The binder covered a surface of a GIY-YIG nuclease family protein where two loop segments offered backbone for strand pairing, beside a helical patch rich in aromatic residues and methionine. Two strands of the 87-residue minibinder ran along the loops, and its second helix lay against the patch.

Target sequence: MKVKNWEGWEPEWLKLVDHYQSAPAVPGVYIICADRAITRAVGIDDNGILTVGESDNLKRRLADFVRCARTNGATGHMAGWRFSFASFEKMFPLDTLYVSWCPTVDKATAYTKEGEMLGLYLADHYELPPLNYKFNWSPQEQ

Starting binder sequence: SSDEMVVLSKRLKFPSSPDLYYVAVAYLKDDFDNEEVRNRLKKQMKEQVKDIIKQKNLDVSEEELQRFDDEIDELFEEKLRKYRAER

Structure prediction before any mutation:
């Protein structure tokens, strides 16, 4: 899988199902991606990014994603809920996904960094990553 | 390529909300010519609209719901025309 460096972030891509519990319980941003490229309305996303998010607690947030992805109808993480409900799991099996995270000094920094990452994605593809359901999404509302 | 993965998204604007929302489906490009696949994907996208309304407690009229359904149908017909024109 290709690795993309986002503004000095040198991601370590880890198998999501094997490593999500290793995330630190601190503020930060994360990316979950498929093991394959995704054709978008504009261009191809060679990194296969499914969602970009932020949290005041990366460990809890990733655990919420996995729980929602495994349990149809579960709430608490809208991207994870969409993954299980909207058939993305059939096209991108959960055990094929990768995760990378970048801790930040506080929640406000994580929020700003998520916005910058989403802005870069929008500049390339003119739409959000597939599982991001709104542009001004807040992890506290999920 | 026969295994090219496509994500088709639709932007939603609910009059009752200042936010923009998105729904999306994923498919293998070569499966798109299959009517049963397209019908399943349309149903999935329409169900996502209803789930956003429910989870965000949006006030949406029956007329608005019908308009979103019609827009999703049109999106898939337009995508199908483009798909066939490329072949």
């Amino acid at each position: 899988m290709k690795v993309k460096n986002w503004e000095g972030w040198e991601p370590e891509w880890l198998k999501l199902v094997d490593h999500y519990q290793s995330a630190p319980a601190v503020p930060g941003v994360y990316i979950i991606c498929a093991d394959r490229a995704i054709t978008r309305a504009v261009g191809i996303d060679d990194n296969g990014i499914l969602t970009v998010g932020e949290s005041d607690n990366l460990k809890r947030r990733l655990a919420d994603f996995v729980r929602c992805a495994r349990t149809n109808g579960a709430t608490g993480h809208m991207a994870g809920w969409r993954f299980s409900f909207a058939s993305f799991e059939k096209m991108f099996p959960l055990d094929t996904l990768y995760v990378s995270w970048c801790p930040t000094v506080d929640k406000a920094t994580a929020y700003t960094k998520e916005g910058e990452m989403l802005g870069l994605y929008l500049a390339d593809h003119y739409e959000l990553p597939p599982l991001n359901y709104k542009f001004n999404w807040s992890p506290q509302e999920q | 390529s026969s295994d090219e993965m496509v994500v088709l998204s639709k932007r939603l604007k609910f009059p009752s909300s200042p936010d923009l929302y998105y729904v999306a489906v994923a498919y293998l490009k070569d499966d798109f010519d299959n009517e049963e696949v397209r019908n399943r994907l349309k149903k999935q996208m329409k169900e996502q609209v209803k789930d956003i309304i429910k989870q965000k407690n949006l006030d949406v009229s029956e007329e608005e719901l019908q308009r979103f359904d019609d827009e999703i149908d049109e999106l898939f017909e337009e995508k199908l025309r483009k798909y066939r024109a490329e072949r």

All structures were computed, and each effect came from comparing modelled interfaces, with nothing measured.

## Mutant 1: position 4

Phenylalanine in place of Glu4 was predicted to weaken binding greatly. The glutamate, in a loop before the first strand, had hydrogen-bonded to target Thr39. A phenyl ring cannot make that bond, a possible cause, though the mutant could not be placed reliably on the target.

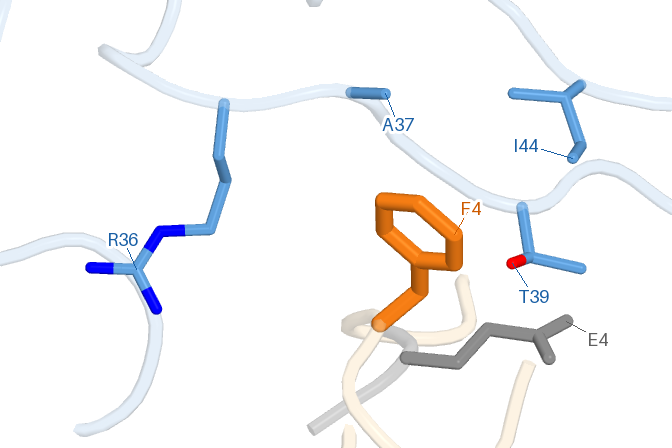
Phenylalanine in place of Glu4 near target Arg36 and Thr39, with the old side chain gray, the new one orange and target residues blue. Each close-up shows one of several predicted models, with close polar atoms joined by dashes; a bond that most other predictions lack is treated as absent in the text.

## Mutant 2: position 5

Valine in place of Met5 was predicted to strengthen binding greatly, and this became the best design so far. Both residues touched target Arg36, Met91 and Phe92 and paired with the Thr39 backbone. Elsewhere, binder Gln44 gained contact with target Ala86, and binder Gln48 with target Trp81 and Arg82. Branched valine favors strand geometry and may have steadied the first strand.

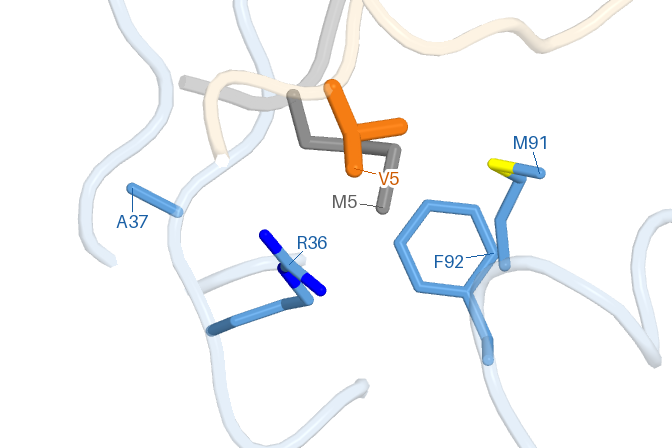
Valine in place of Met5, with target Arg36, Met91 and Phe92.

## Mutant 3: positions 22, 24 and 51

Phenylalanine in place of Tyr22, serine in place of Ala24 and glutamine in place of Asp51 were together predicted to destabilize the complex. Positions 22 and 51 kept their contacts. The serine, on the second strand, added hydrogen bonds to target Arg82 and the Pro130 backbone, which perhaps did not repay the cost of burying a hydroxyl.

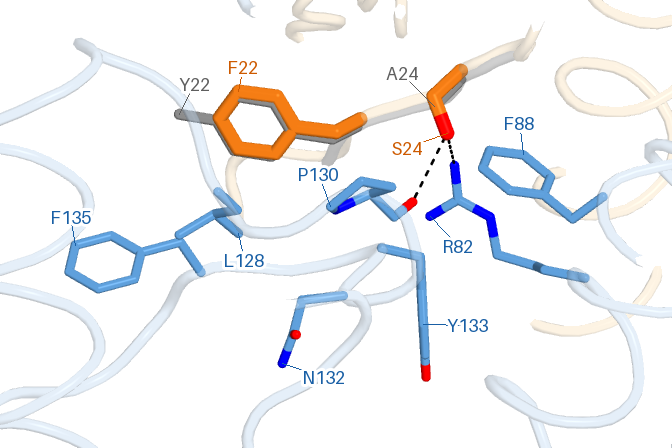
Phenylalanine in place of Tyr22 and serine in place of Ala24, with target Arg82, Pro130 and Tyr133.

## Mutant 4: positions 4, 6 and 48

With glutamine in place of Glu4, threonine in place of Val6 and tryptophan in place of Gln48, predicted binding weakened sharply. Position 4 stopped packing against target Thr39, while position 6 still did. The tryptophan reached target Ala86 from the second helix but gave up a hydrogen bond to Arg82. Either loss could have contributed.

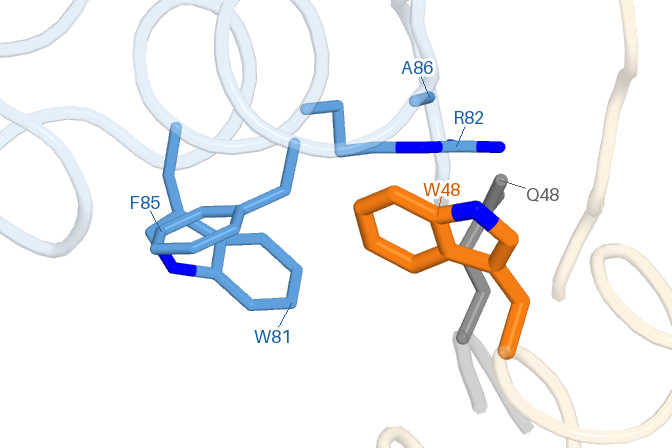
Tryptophan in place of Gln48, with target Trp81, Arg82, Phe85 and Ala86.

## Mutant 5: positions 20, 26 and 44

Tyrosine in place of Leu20, methionine in place of Ala26 and phenylalanine in place of Gln44 were predicted to destabilize the complex severely. The original residues had met target Phe135, Phe88 and Ala86/Ser87, respectively. The larger side chains may have crowded the interface, but no dependable arrangement emerged to show this.

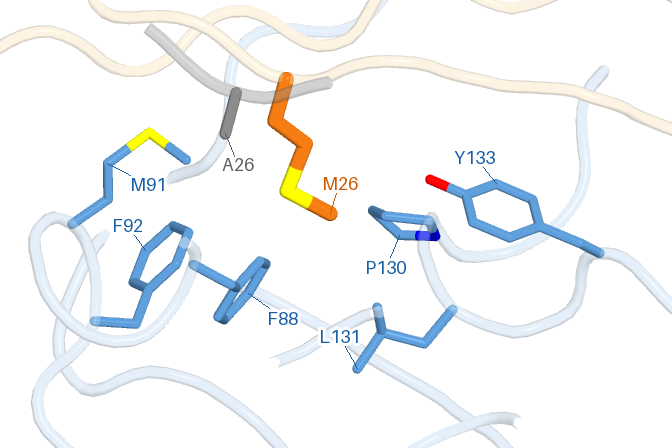
Methionine in place of Ala26, with target Phe88, Met91 and Phe92.

## Mutant 6: positions 22, 44 and 55

Phenylalanine in place of Tyr22, with glutamate in place of both Gln44 and Gln55, left predicted binding essentially unchanged, and the mutations were not kept. Position 44 shifted its packing from target Ala86 to Phe85 and Ser87. The other two held their contacts, suggesting that the binder's Tyr22 hydroxyl mattered little.

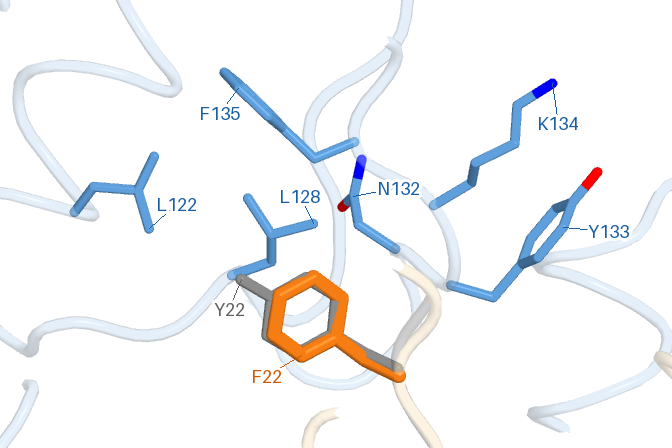
Phenylalanine in place of Tyr22, with target Leu128 and Tyr133.

## Mutant 7: position 51

Methionine in place of Asp51 was predicted to stabilize the complex, and it joined Val5 in the best design so far. The aspartate had rested against target Trp81, whereas methionine also reached Met78. A flexible, nonpolar side chain on the second helix probably suited this greasy patch better than a charge.

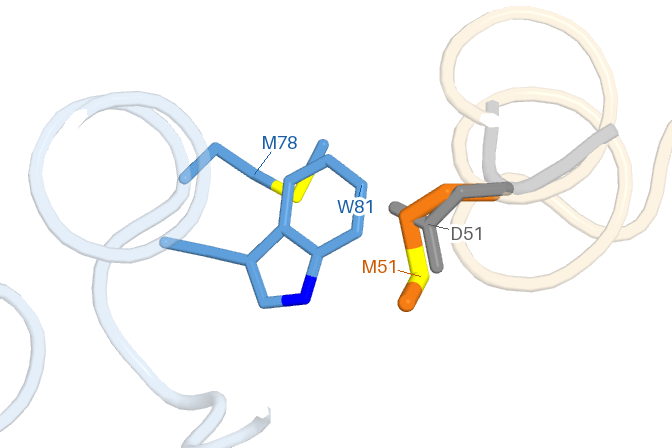
Methionine in place of Asp51, with target Met78 and Trp81.

## Mutant 8: positions 4, 9 and 40

Asparagine in place of Glu4, aspartate in place of Ser9 and histidine in place of binder Arg40 were predicted to weaken binding greatly. Position 4 lost its hold on target Thr39. The aspartate formed a salt bridge with target Arg40 but sat near the like-charged Glu127. These costs may have outweighed the removal of a positive charge near target Lys90.

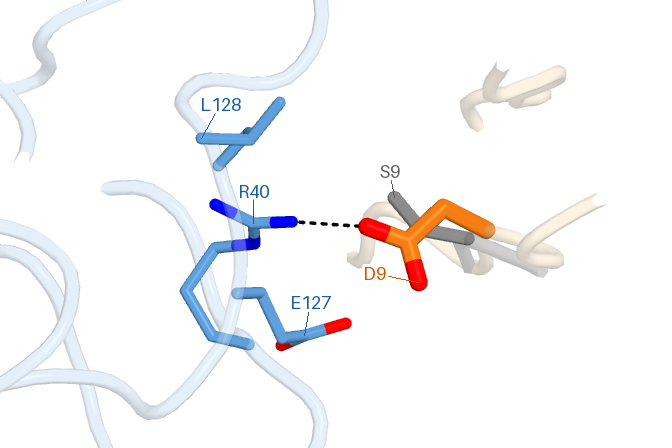
Aspartate in place of Ser9, with target Arg40 and Glu127.

## Mutant 9: position 7

With methionine in place of Val7, the modelled complex was far less stable. The first-strand valine had nestled against target Ile38, Arg40, Phe88 and Pro130. Methionine reached Phe92 but lost the Arg40 contact and the backbone pairing with Thr39, as though its length had lifted the strand.

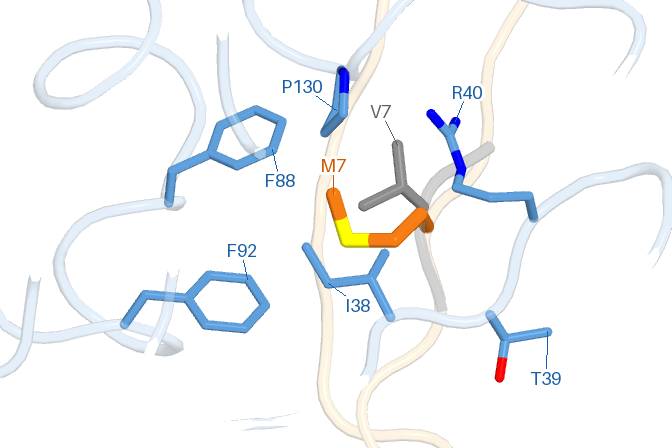
Methionine in place of Val7, with target Ile38, Thr39 and Phe92.

## Mutant 10: position 52

Methionine in place of Ile52 was predicted to weaken binding. The isoleucine had only grazed target Met78, and methionine gained contact with Tyr133. However, binder Gln48, a helical turn away, lost its contacts with target Trp81 and Arg82, apparently a poor exchange.

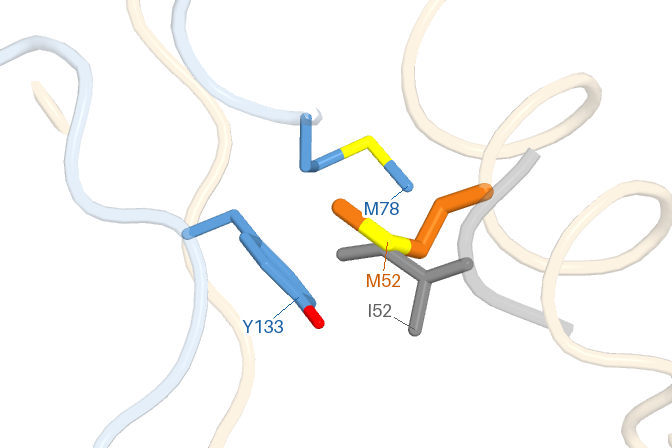
Methionine in place of Ile52, with target Met78 and Tyr133.

## Mutant 11: position 27

Glutamine in place of Tyr27 was predicted to destabilize the complex. Both residues merely brushed target Met91 from the second strand, so local contacts did not explain the result. Farther off, binder Ser9 lost its hydrogen bond to target Arg40.

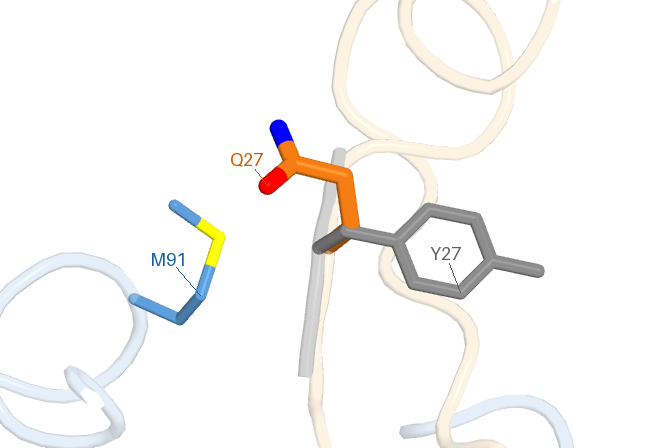
Glutamine in place of Tyr27, with target Met91.

## Mutant 12: positions 23, 24 and 40

Tryptophan in place of Val23, valine in place of Ala24 and leucine in place of binder Arg40 brought a large predicted weakening of binding. The alanine had sat against target Pro130, where extra bulk may not have fitted. The binder's placement became uncertain, and no single mutation could be blamed.

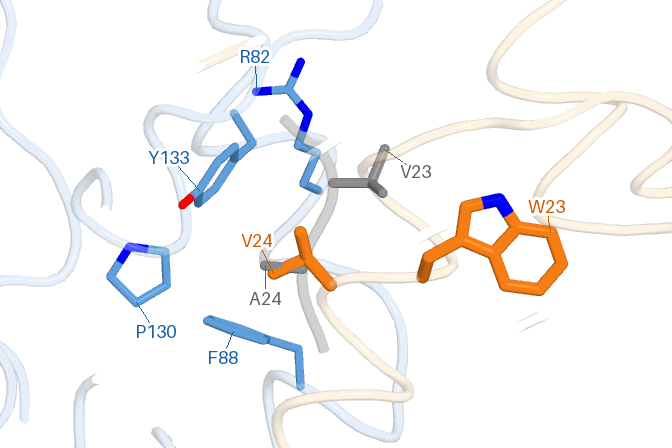
Valine in place of Ala24 and tryptophan in place of Val23, with target Arg82, Phe88 and Pro130.

## Mutant 13: position 24

Aspartate in place of Ala24 was predicted to destabilize the complex greatly. Its contact moved from target Pro130 to Phe88, the binder shifted, and binder Asp19 lost its salt bridge to target Lys134. This largely nonpolar spot probably accommodated a larger, charged group poorly.

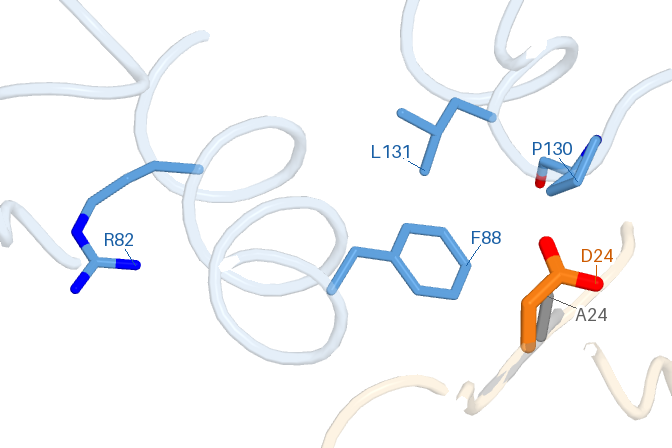
Aspartate in place of Ala24, with target Phe88 and Pro130.

## Mutant 14: positions 27, 44 and 56

Leucine in place of Tyr27, asparagine in place of Gln44 and aspartate in place of Lys56 were predicted to strengthen binding, and all were carried forward. The leucine, like the tyrosine, hardly met the target. The asparagine traded a hydrogen bond with target Ser87 for one with the Phe85 backbone. Where lysine had skimmed target Tyr133, aspartate hydrogen-bonded to it and formed a salt bridge with Lys134. Charge pairing plausibly helped, though none of these mutations was tested alone.

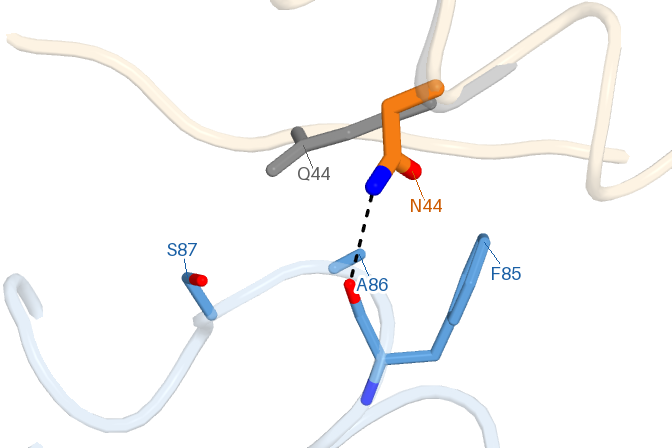
Asparagine in place of Gln44, with target Phe85, Ala86 and Ser87.

## Mutant 15: positions 9, 20 and 24

With histidine in place of Ser9, tryptophan in place of Leu20 and glutamine in place of Ala24, binding was predicted to weaken greatly. Position 20 kept its backbone pairing, while the histidine added a hydrogen bond to target Glu127 and the glutamine added others to target Arg40, Pro129 and Pro130. Yet binder Val5 lost its pairing with target Thr39, suggesting that added bulk displaced the first strand.

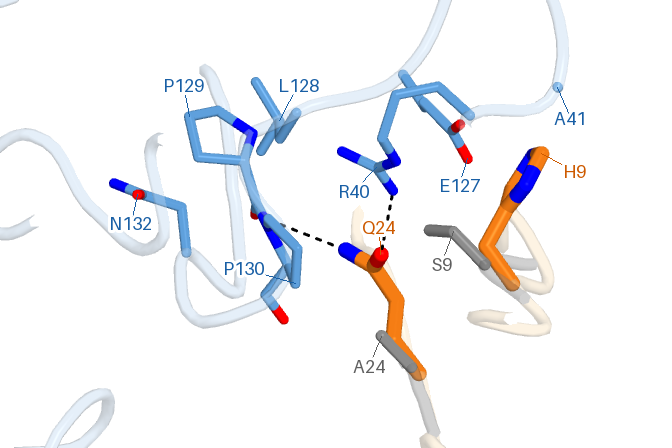
Glutamine in place of Ala24 and histidine in place of Ser9, with target Arg40, Glu127 and Pro130.

## Mutant 16: position 21

Tryptophan in place of Tyr21 was predicted to destabilize the complex severely. The second-strand tyrosine had lain against target Tyr133 and Lys134. The wider ring may not have fitted, but the modelled arrangement was too uncertain to tell.

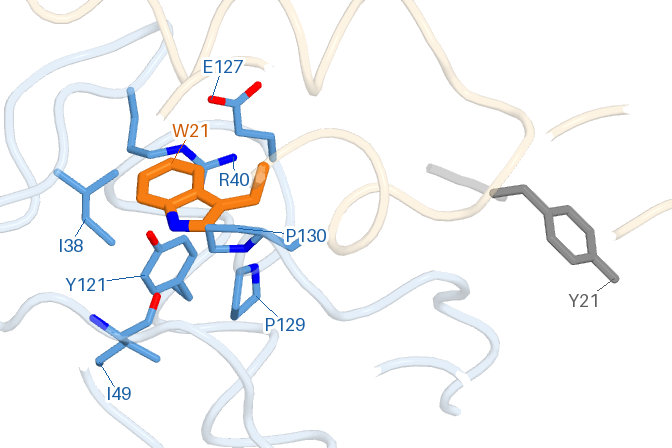
Tryptophan in place of Tyr21, overlaid on the earlier design's pose, with target Ile38, Arg40, Glu127 and Pro130.

## Mutant 17: position 7

Histidine in place of Val7 made predicted binding much weaker. It reached target Phe88 and Phe92 and still hydrogen-bonded to Thr39, but the backbone-to-backbone pairing was gone, as was binder Glu4's hold on that threonine. As with methionine, a larger side chain seemed to disturb the strand.

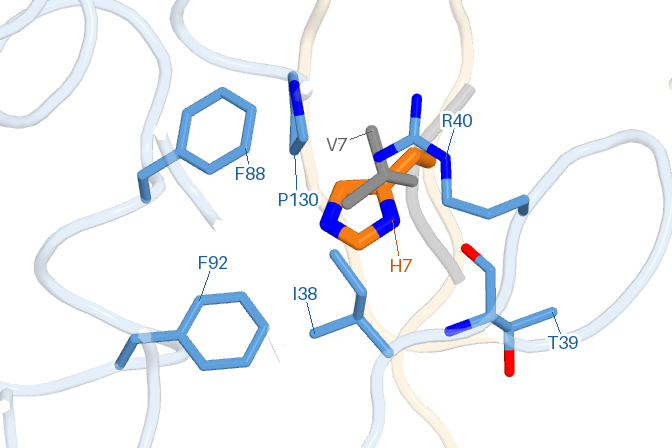
Histidine in place of Val7, with target Thr39, Phe88 and Phe92.

## The resulting design

Mutant 14 was the best overall and was predicted to bind far more strongly than the start. It carried Val5, Leu27, Asn44, Met51 and Asp56.

Final binder sequence: SSDEVVVLSKRLKFPSSPDLYYVAVALLKDDFDNEEVRNRLKKNMKEQVKMIIKQDNLDVSEEELQRFDDEIDELFEEKLRKYRAER

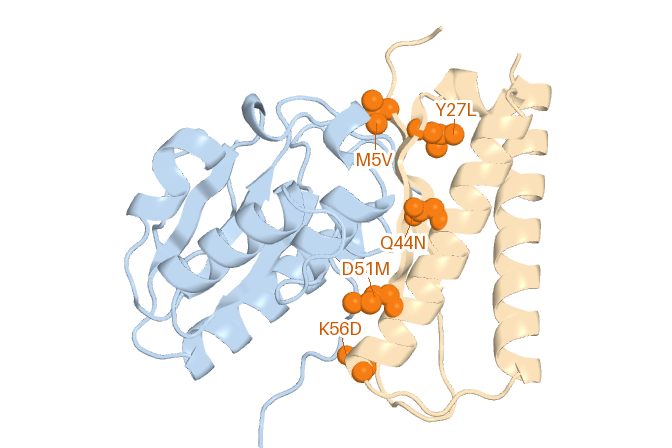
The final complex, with the target pale blue, the binder pale orange and side chains that differ from the start as orange spheres.

The predictions favored a binder that paired its backbone with both target loops: positions 5 and 7 with target Thr39, and positions 20 and 22 with target Phe135 and Tyr133. Around these pairings they preferred compact valines at 5 and 7, alanine at 24, glutamate at 4 and tyrosine at 21. On the helix they favored nonpolar methionine at 51, against target Met78 and Trp81. Less direct evidence supported hydrogen-bonding amides at 44 and 48 and an acid at 56, facing target Lys134.

The predictions argued against extra bulk at 7 and 21, larger or charged residues at 24, and mutations that loosened position 4 from target Thr39. New side-chain contacts did not make up for lost strand pairing in these models.